Fitting a helical minibinder to a DUF952 protein

The surface covered by the binder in this study belongs to a DUF952 domain-containing protein from a Caldilineaceae bacterium. Helices, strands and loops all contribute to it, bringing aromatic rings together with small nonpolar side chains, histidines and acidic groups.

Target sequence: MSSQPTNHAPASVHIFHMLPQQEWDARSDAAIYAPTSLAAEGFIHCTGDTTRLIWVANHFYRQAVGDFVILTIDSTRLQASLQWDEADGFLFPHIYGPLNLDAVTDVQPFPRTDDGQFLPLARDIAQTDT

The binder is a helical miniprotein of 63 residues.

Starting sequence: MPRTFANEEEYLRDRLQRYQELLEEAQEELERRGGDDAVIADEIFRAEYFLWFLASLLRRARQ

The predicted pose of the binder on its target:
Amino acid sequence: MSSQPTNHAPASVHIFHMLPQQEWDARSDAAIYAPTSLAAEGFIHCTGDTTRLIWVANHFYRQAVGDFVILTIDSTRLQASLQWDEADGFLFPHIYGPLNLDAVTDVQPFPRTDDGQFLPLARDIAQTDT
Amino acid sequence: MPRTFANEEEYLRDRLQRYQELLEEAQEELERRGGDDAVIADEIFRAEYFLWFLASLLRRARQ
């Protein structure tokens, strides 16, 4: 059986979140992830695909020092509410609450150049500078 | 709970201003520490992303 995509949200079951490697490694709770700065904002920022994630990384985090990781999240396993909020003509999935870590299906390094450019993945040949 | 606002634009302007103030406070604290605090630096980058998001919503509300 397959699900049908809808016009109100992208078809993607998986959503993506980036965070510093150091923060991921230092997490004290094995069951949930709740960043302090993002908790004050009311949601965890995610993207619906890796092309948009790379755009976010290069637009906002290019000057950030250190390594980052990408969490691949199965949105159907989330305990907190998920909303697809429109910004600048694109839909961004936002998790309104702590992320239950059993929804995370993969954790991978976010490749960067020495000058901080976040690199596109081989399978994501779509636009990277928006 | 959030304060009562007359409309979405007024609400978004208030949130934008509050987060701009947060960003300024974080930048000032990082400068006081000589730029040597990875936690505060990360908060600055996250706040800039959130400010972009709020500004995008405000632009849409003005249409």
């Amino acid at each position: 059986m397959s699900s049908q995509p809808t016009n109100h949200a992208p078809a993607s079951v998986h959503i993506f979140h980036m965070l510093p490697q150091q923060e991921w490694d230092a997490r004290s709770d094995a069951a949930i992830y709740a960043p302090t700065s993002l908790a004050a904002e009311g949601f965890i920022h995610c993207t619906g695909d890796t092309t948009r994630l790379i755009w976010v990384a290069n637009h906002f985090y290019r000057q950030a020092v250190g390594d980052f990781v990408i969490l691949t999240i199965d949105s159907t396993r989330l305990q907190a509410s998920l909303q697809w909020d429109e910004a600048d003509g694109f839909l961004f999935p936002h998790i309104y609450g702590p992320l239950n870590l059993d929804a995370v299906t993969d954790v991978q390094p976010f490749p960067r150049t020495d000058d901080g450019q976040f690199l596109p993945l081989a399978r994501d040949i779509a636009q990277t500078d928006t | 709970m959030p304060r009562t606002f007359a409309n979405e634009e007024e609400y978004l302007r208030d949130r934008l201003q509050r987060y701009q103030e947060l960003l300024e406070e974080a930048q000032e604290e990082l400068e006081r520490r000589g730029g040597d605090d990875a936690v505060i630096a990360d908060e600055i980058f996250r706040a800039e992303y959130f400010l972009w998001f709020l500004a995008s919503l405000l632009r849409r509300a003005r249409q």

Each design applies one or more swaps to the reference, meaning the best binder so far, and is compared with it. All structures and effects on binding described here are computed, and none has been measured in an experiment.

Design 1. Tyr19→Phe, in the binder's first helix, is predicted to be helpful. The starting binder cannot be placed reliably on the target, whereas this one settles with Phe19 against the target's Ala40 and Glu41. Only a hydroxyl is removed, which suggests that a plain ring suits the alanine methyl and the carbon stem of the glutamate better than a ring with a polar tip. This design becomes the reference.

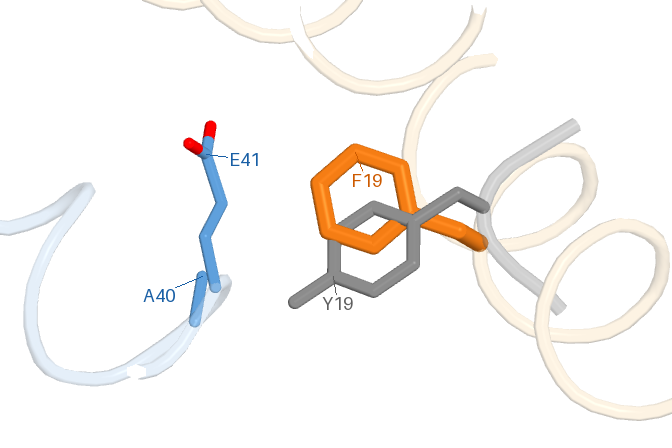
Tyr19→Phe beside target Ala40 and Glu41, with the old side chain in gray, the new one in orange and target residues in blue. In every panel, a dashed line is a polar contact in that particular model; the discussion ignores those that don't recur across predictions.

Design 2. Tyr49→Gln, in the binder's second helix, brings a large predicted loss. The tyrosine rests against the target's His45, Val56 and Phe60, but with glutamine the binder has no dependable placement. A flexible polar amide is probably a poor substitute for a broad ring on this largely nonpolar patch. Tyr49 stays.

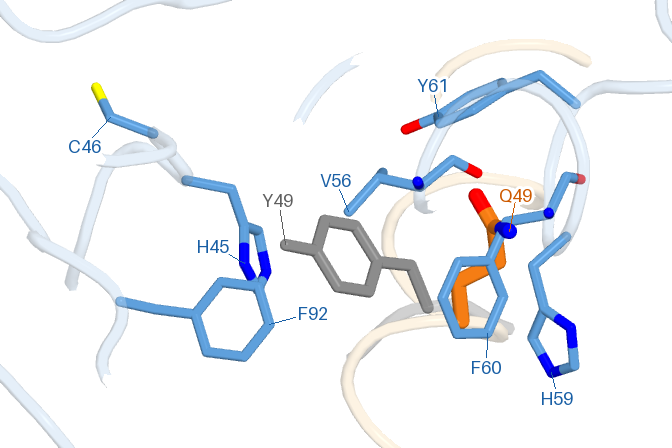
Tyr49→Gln, laid onto the reference pose, near target His45, Val56 and Phe60.

Design 3. Tyr49→Glu is predicted to be very harmful. The ring that met the target's His45, Val56 and Phe60 is again gone, and the bound arrangement becomes uncertain. Glutamate may add a further cost, since a carboxylate is hard to strip of water without a compensating partner.

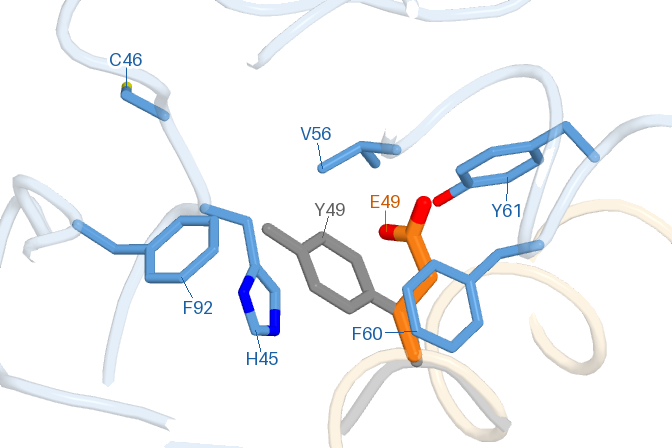
Tyr49→Glu, superimposed on the reference pose, with target His45, Val56 and Phe60.

Design 4. At the next position along the binder, Phe50→Tyr gives a predicted loss. Phe50 lies against the target's Glu41 and Phe43, and adding a hydroxyl leaves the complex without a reliable structure. The site may lack either room for the extra oxygen or a well-placed partner for it, so phenylalanine is retained.

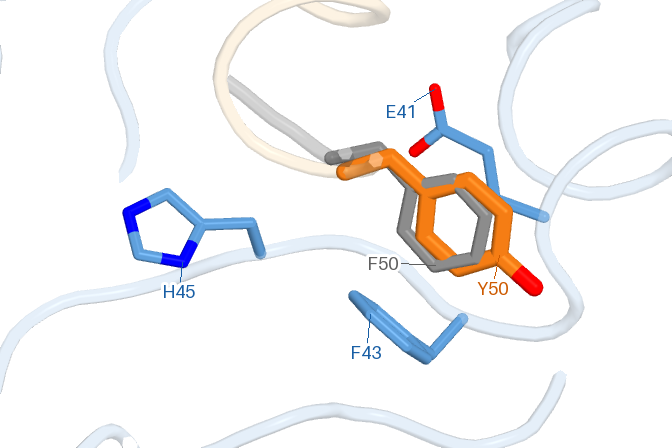
Phe50→Tyr beside target Glu41, Phe43 and His45.

Design 5. Phe53→Ile, a turn farther along the second helix, is predicted to be harmful. The phenylalanine spans the target's Phe43, Asp85, Ala87 and His94, while the isoleucine variant finds no convincing position. Hydrophobicity alone seems insufficient, perhaps because a shorter, branched side chain cannot cover what a flat ring does.

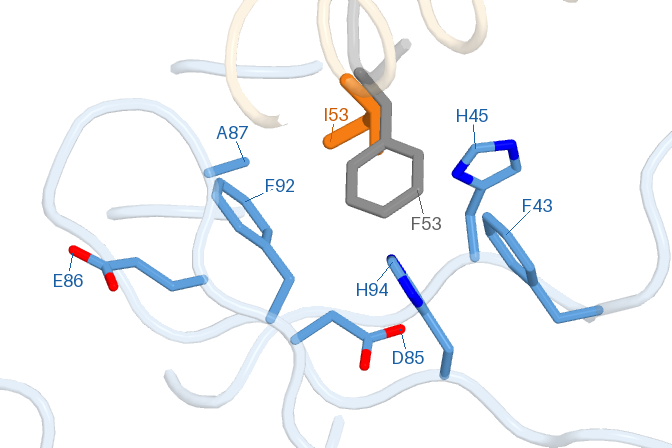
Phe53→Ile among target Phe43, Asp85, Ala87 and His94.

Design 6. Together, Phe45→Ala and Tyr49→Glu produce a large predicted loss. In the reference, the binder's Phe45 meets target Tyr61, Gln63 and Ala64, and its Tyr49 meets target His45, Val56 and Phe60. With both rings removed from the second helix, no trustworthy complex emerges. Glu49 was already very damaging alone, so the alanine's share is unknown.

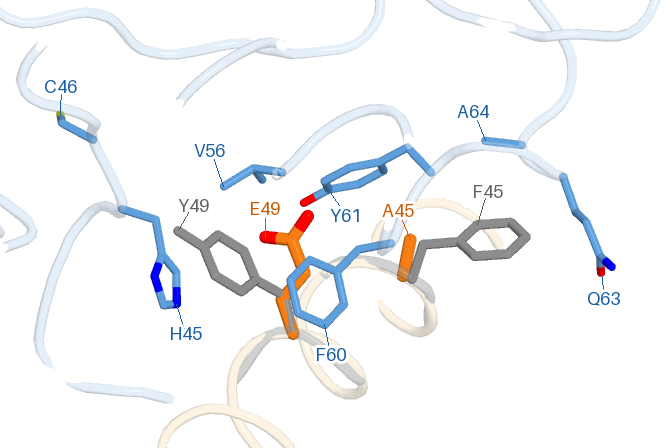
Phe45→Ala and Tyr49→Glu, laid onto the reference pose, near target His45, Phe60, Tyr61 and Ala64.

Design 7. Ala26→Leu, in the first helix, yields a large predicted gain. Neither residue makes steady contact with the target, so local contacts do not explain the result. Elsewhere, the binder's Arg46 gains a hydrogen bond to target Tyr33. Leucine might improve packing within the binder and so adjust how its helices are presented, but this is conjecture. The swap is carried forward.

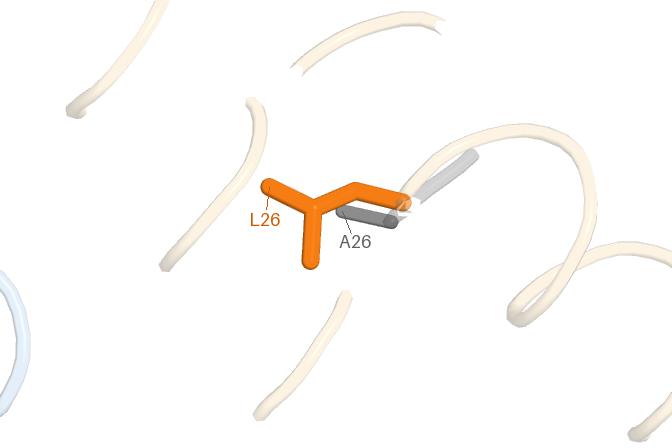
Ala26→Leu, with no target residue near enough to be drawn.

Design 8. Combining Tyr49→Asp with Phe50→Arg is predicted to be very harmful. These adjacent rings cover the target's His45, Val56 and Phe60 on one side and its Glu41 and Phe43 on the other. With charges in their place, the binder cannot be positioned with confidence. Lost aromatic packing is a likely cause, though the two effects cannot be separated.

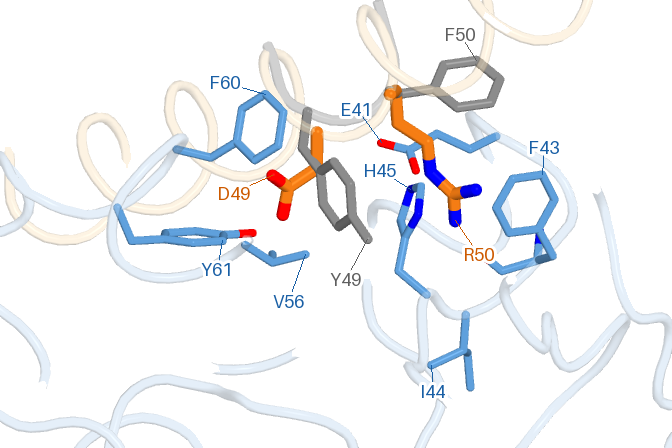
Tyr49→Asp and Phe50→Arg, overlaid on the reference pose, with target Glu41, Phe43, His45 and Phe60.

Design 9. A predicted gain follows from Asp42→Leu and Tyr49→His, both in the second helix. Asp42 sat against target Pro20, close to the like charge of target Glu23. Leucine removes that repulsion, keeps the proline contact and reaches the target's Tyr61 and Phe68. His49 still touches target His45 and Phe60 but trades Val56 for Tyr61, to which it also forms a hydrogen bond. The binder's Arg46 gives up target Tyr33 and leans on Tyr61 too. Either swap could be responsible, and both enter the reference.

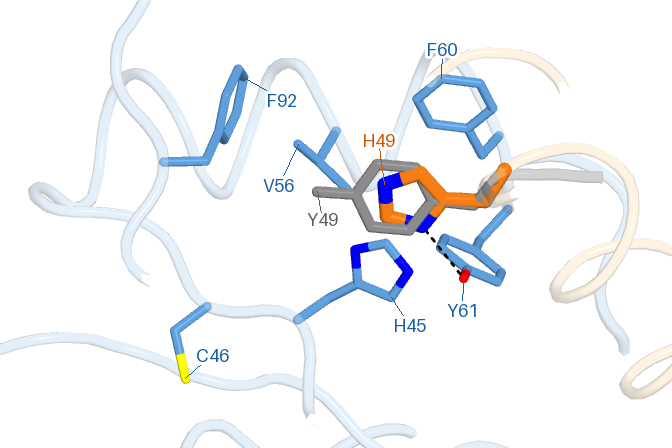
Tyr49→His among target His45, Val56, Phe60 and Tyr61.

Design 10. His49→Arg, paired with Arg60→Asn near the binder's end, causes a large predicted loss. Arg49 hydrogen-bonds to target His45 but abandons Tyr61. The shorter Asn60 only grazes target Glu86, whose backbone the arginine had bonded. The binder's Leu42 also leaves Tyr61, and its Arg15 loses a hydrogen bond to the backbone of target Glu41. A new salt bridge from binder Arg59 to target Asp88 evidently does not compensate.

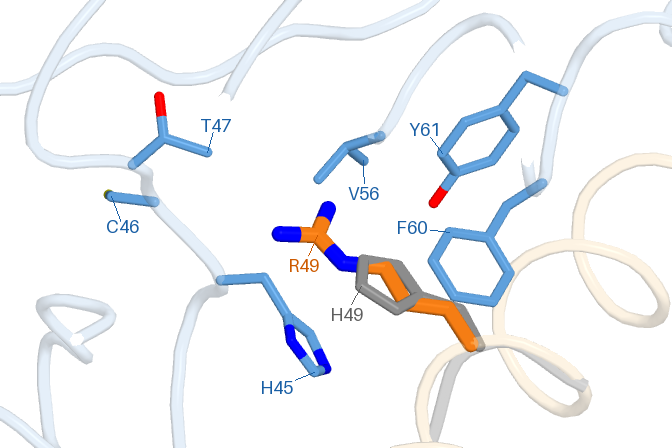
His49→Arg beside target His45, Val56, Phe60 and Tyr61.

Design 11. Phe50→Asn is predicted to be strongly harmful. Asparagine stays in touch with the target's Glu41 and adds a hydrogen bond to its His45, but loses contact with its Phe43. Because this swap comes alone, it suggests that ring-to-ring packing is worth more here than the new polar contact.

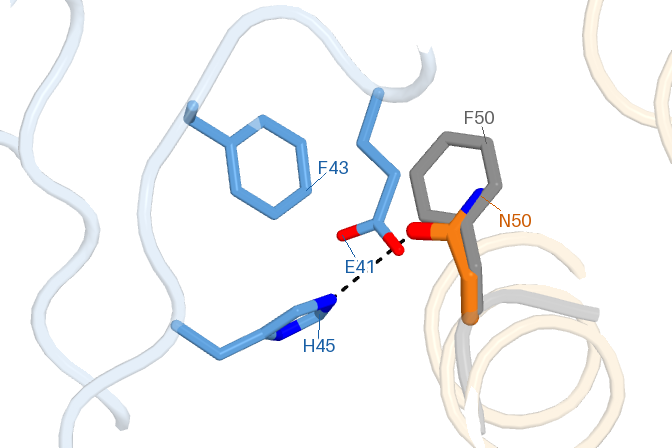
Phe50→Asn with target Glu41, Phe43 and His45.

Design 12. Phe45→Val with His49→Leu amounts to a large predicted loss. Valine touches target Phe60 and Tyr61 but no longer reaches Gln63 or Ala64. Leucine contacts target His45, Val56 and Phe60, yet cannot supply histidine's hydrogen bond to Tyr61. The binder's Leu42 loses target Tyr61 and Phe68, and its Arg46 returns from Tyr61 to Tyr33. The pair appears to loosen the cluster around Tyr61.

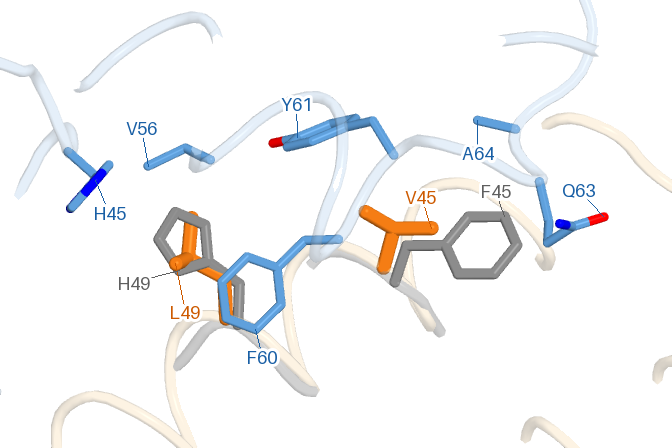
Phe45→Val and His49→Leu near target His45, Phe60, Tyr61 and Ala64.

Design 13. Phe45→Leu is predicted to be harmless, leaving binding about the same. Leucine gives up the target's Gln63 but keeps its Tyr61 and Ala64, implying that a sizeable nonpolar side chain can serve here without being aromatic. With no clear advantage from the swap, the reference keeps Phe45.

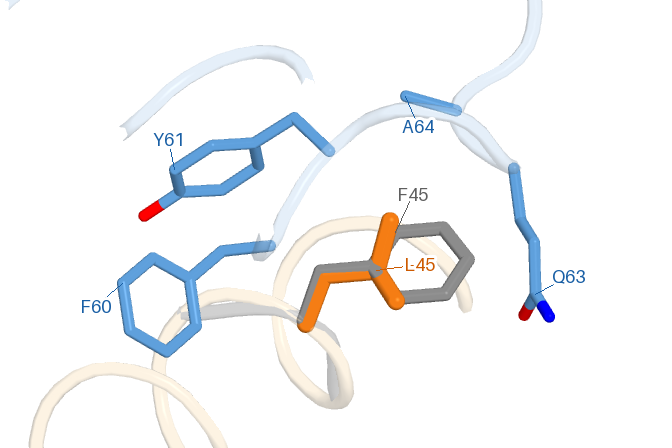
Phe45→Leu beside target Tyr61, Gln63 and Ala64.

Design 14. The second-helix swaps Trp52→Met and Leu57→Ile are predicted to be very harmful. Tryptophan stretches across the target's Trp55, Phe60, Ala87, Asp88 and Phe92, whereas methionine reaches only its His59 and Phe60. Binder position 57 merely brushes target Glu86 in both cases, making the missing indole the likelier cause, although it is not tested alone. Target Asp88 gains a hydrogen bond from binder Ser56 and a salt bridge from binder Arg59, without rescuing the design.

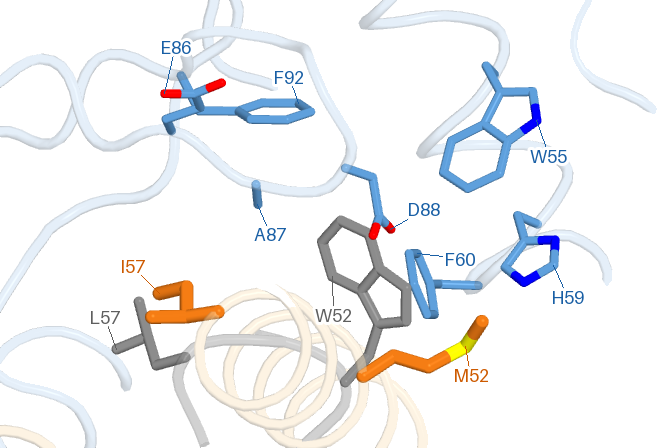
Trp52→Met and Leu57→Ile with target Trp55, Phe60, Glu86 and Phe92.

Design 15. For Leu42→Asn plus Arg46→Tyr, the predicted loss is large. Leucine's packing against target Pro20, Tyr61 and Phe68 gives way to faint contact with Pro20 and Ala64. Tyr46 still lies on target Tyr61, but offers target Glu23 a neutral hydrogen bond where arginine made a salt bridge. Reduced nonpolar contact and lost charge pairing may both contribute.

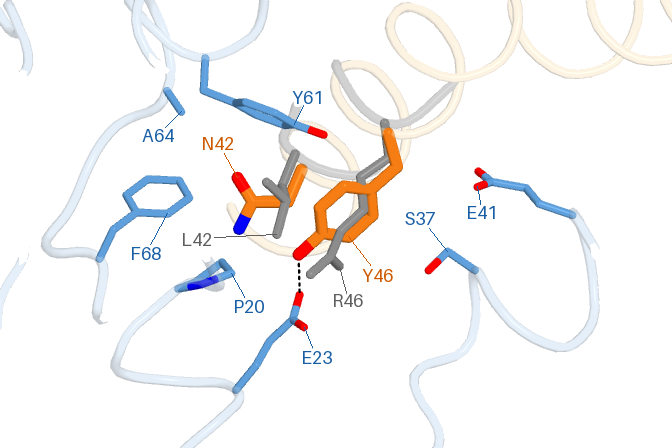
Leu42→Asn and Arg46→Tyr near target Pro20, Glu23, Tyr61 and Phe68.

Design 16. Leu42→Met and Phe50→Asp are together predicted to be severely harmful. Methionine keeps the same partners as leucine. Aspartate hydrogen-bonds to target His45, but loses target Phe43 and puts a negative charge beside target Glu41. The binder's Phe53 also picks up contact with His45. Suspicion falls mainly on Asp50, in keeping with the other swaps at that position.

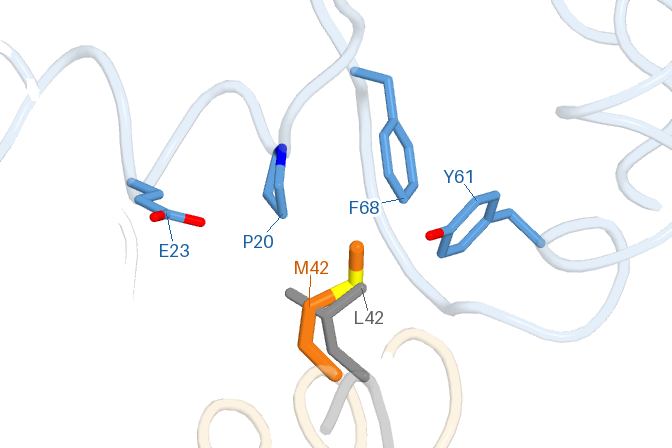
Leu42→Met among target Pro20, Glu23, Tyr61 and Phe68.

Design 17. Ala41→Arg and Leu57→Arg, toward opposite ends of the second helix, are predicted to be helpful. Arg41 lightly touches target Gln63, where alanine had no steady partner. Arg57 turns a glancing contact with target Glu86 into a hydrogen bond to its backbone, and positive charge plausibly suits that acidic strand. Meanwhile, binder Arg15 loses its bond to the backbone of target Glu41, and binder Leu42 leaves target Phe68. Neither arginine can be credited alone, and both are carried forward.

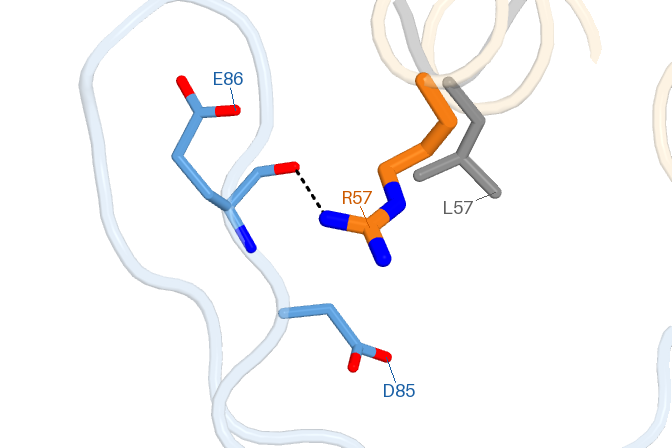
Leu57→Arg beside target Asp85 and Glu86.

Design 18. Ala38→Asp, early in the second helix, gives neither a clear predicted gain nor a loss. Aspartate rests more fully against target Val65 than alanine does, but a charged group probably earns little from a nonpolar neighbour. The reference is unchanged.

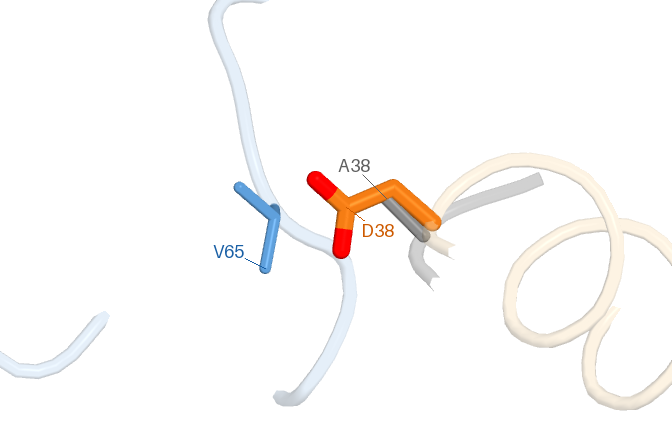
Ala38→Asp next to target Val65.

The best binder overall is design 17, which carries Tyr19→Phe, Ala26→Leu, Ala41→Arg, Asp42→Leu, Tyr49→His and Leu57→Arg. It shows a large predicted gain over the start, and its interface is modelled with confidence.

Final sequence: MPRTFANEEEYLRDRLQRFQELLEELQEELERRGGDDAVIRLEIFRAEHFLWFLASRLRRARQ

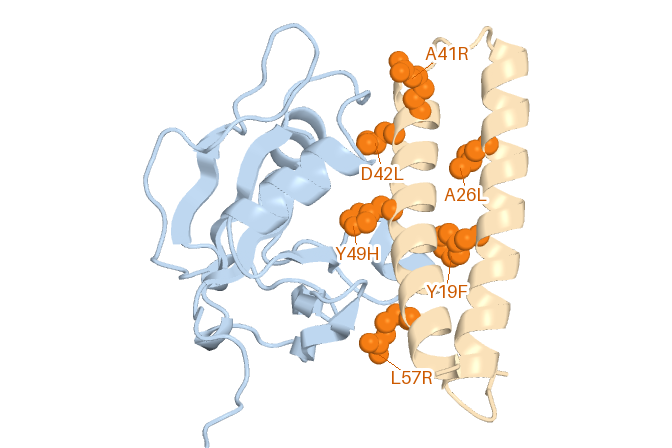
The final complex, with the target in pale blue, the binder in pale orange and side chains that differ from the start as orange spheres.

Against this target, the predictions favor a binder whose second helix presents an aromatic core: Phe50 against target Glu41 and Phe43, Trp52 against target Trp55, Phe60 and Phe92, and Phe53 against target Phe43 and His94. Binder position 49 also does best with a ring, either tyrosine or, alongside Leu42, a histidine that hydrogen-bonds to target Tyr61. Around that tyrosine, the favored binder residues are nonpolar, with leucine at 42 and phenylalanine or leucine at 45. The first helix does better with Phe19 against target Ala40 and Glu41, and with Leu26, whose benefit appears indirect.

Around the core, the favored design meets the target's acids with arginine. Binder Arg46 pairs with target Glu23, while binder Arg57 and Arg60 engage the backbone and side chain of target Glu86, respectively. The predictions disfavor shrinking the core rings, putting charges or amides at binder positions 49 and 50, and having a hydroxyl on the ring at 19 or 50. Where a design gives up core aromatic packing, new hydrogen bonds and salt bridges do not recover the predicted binding.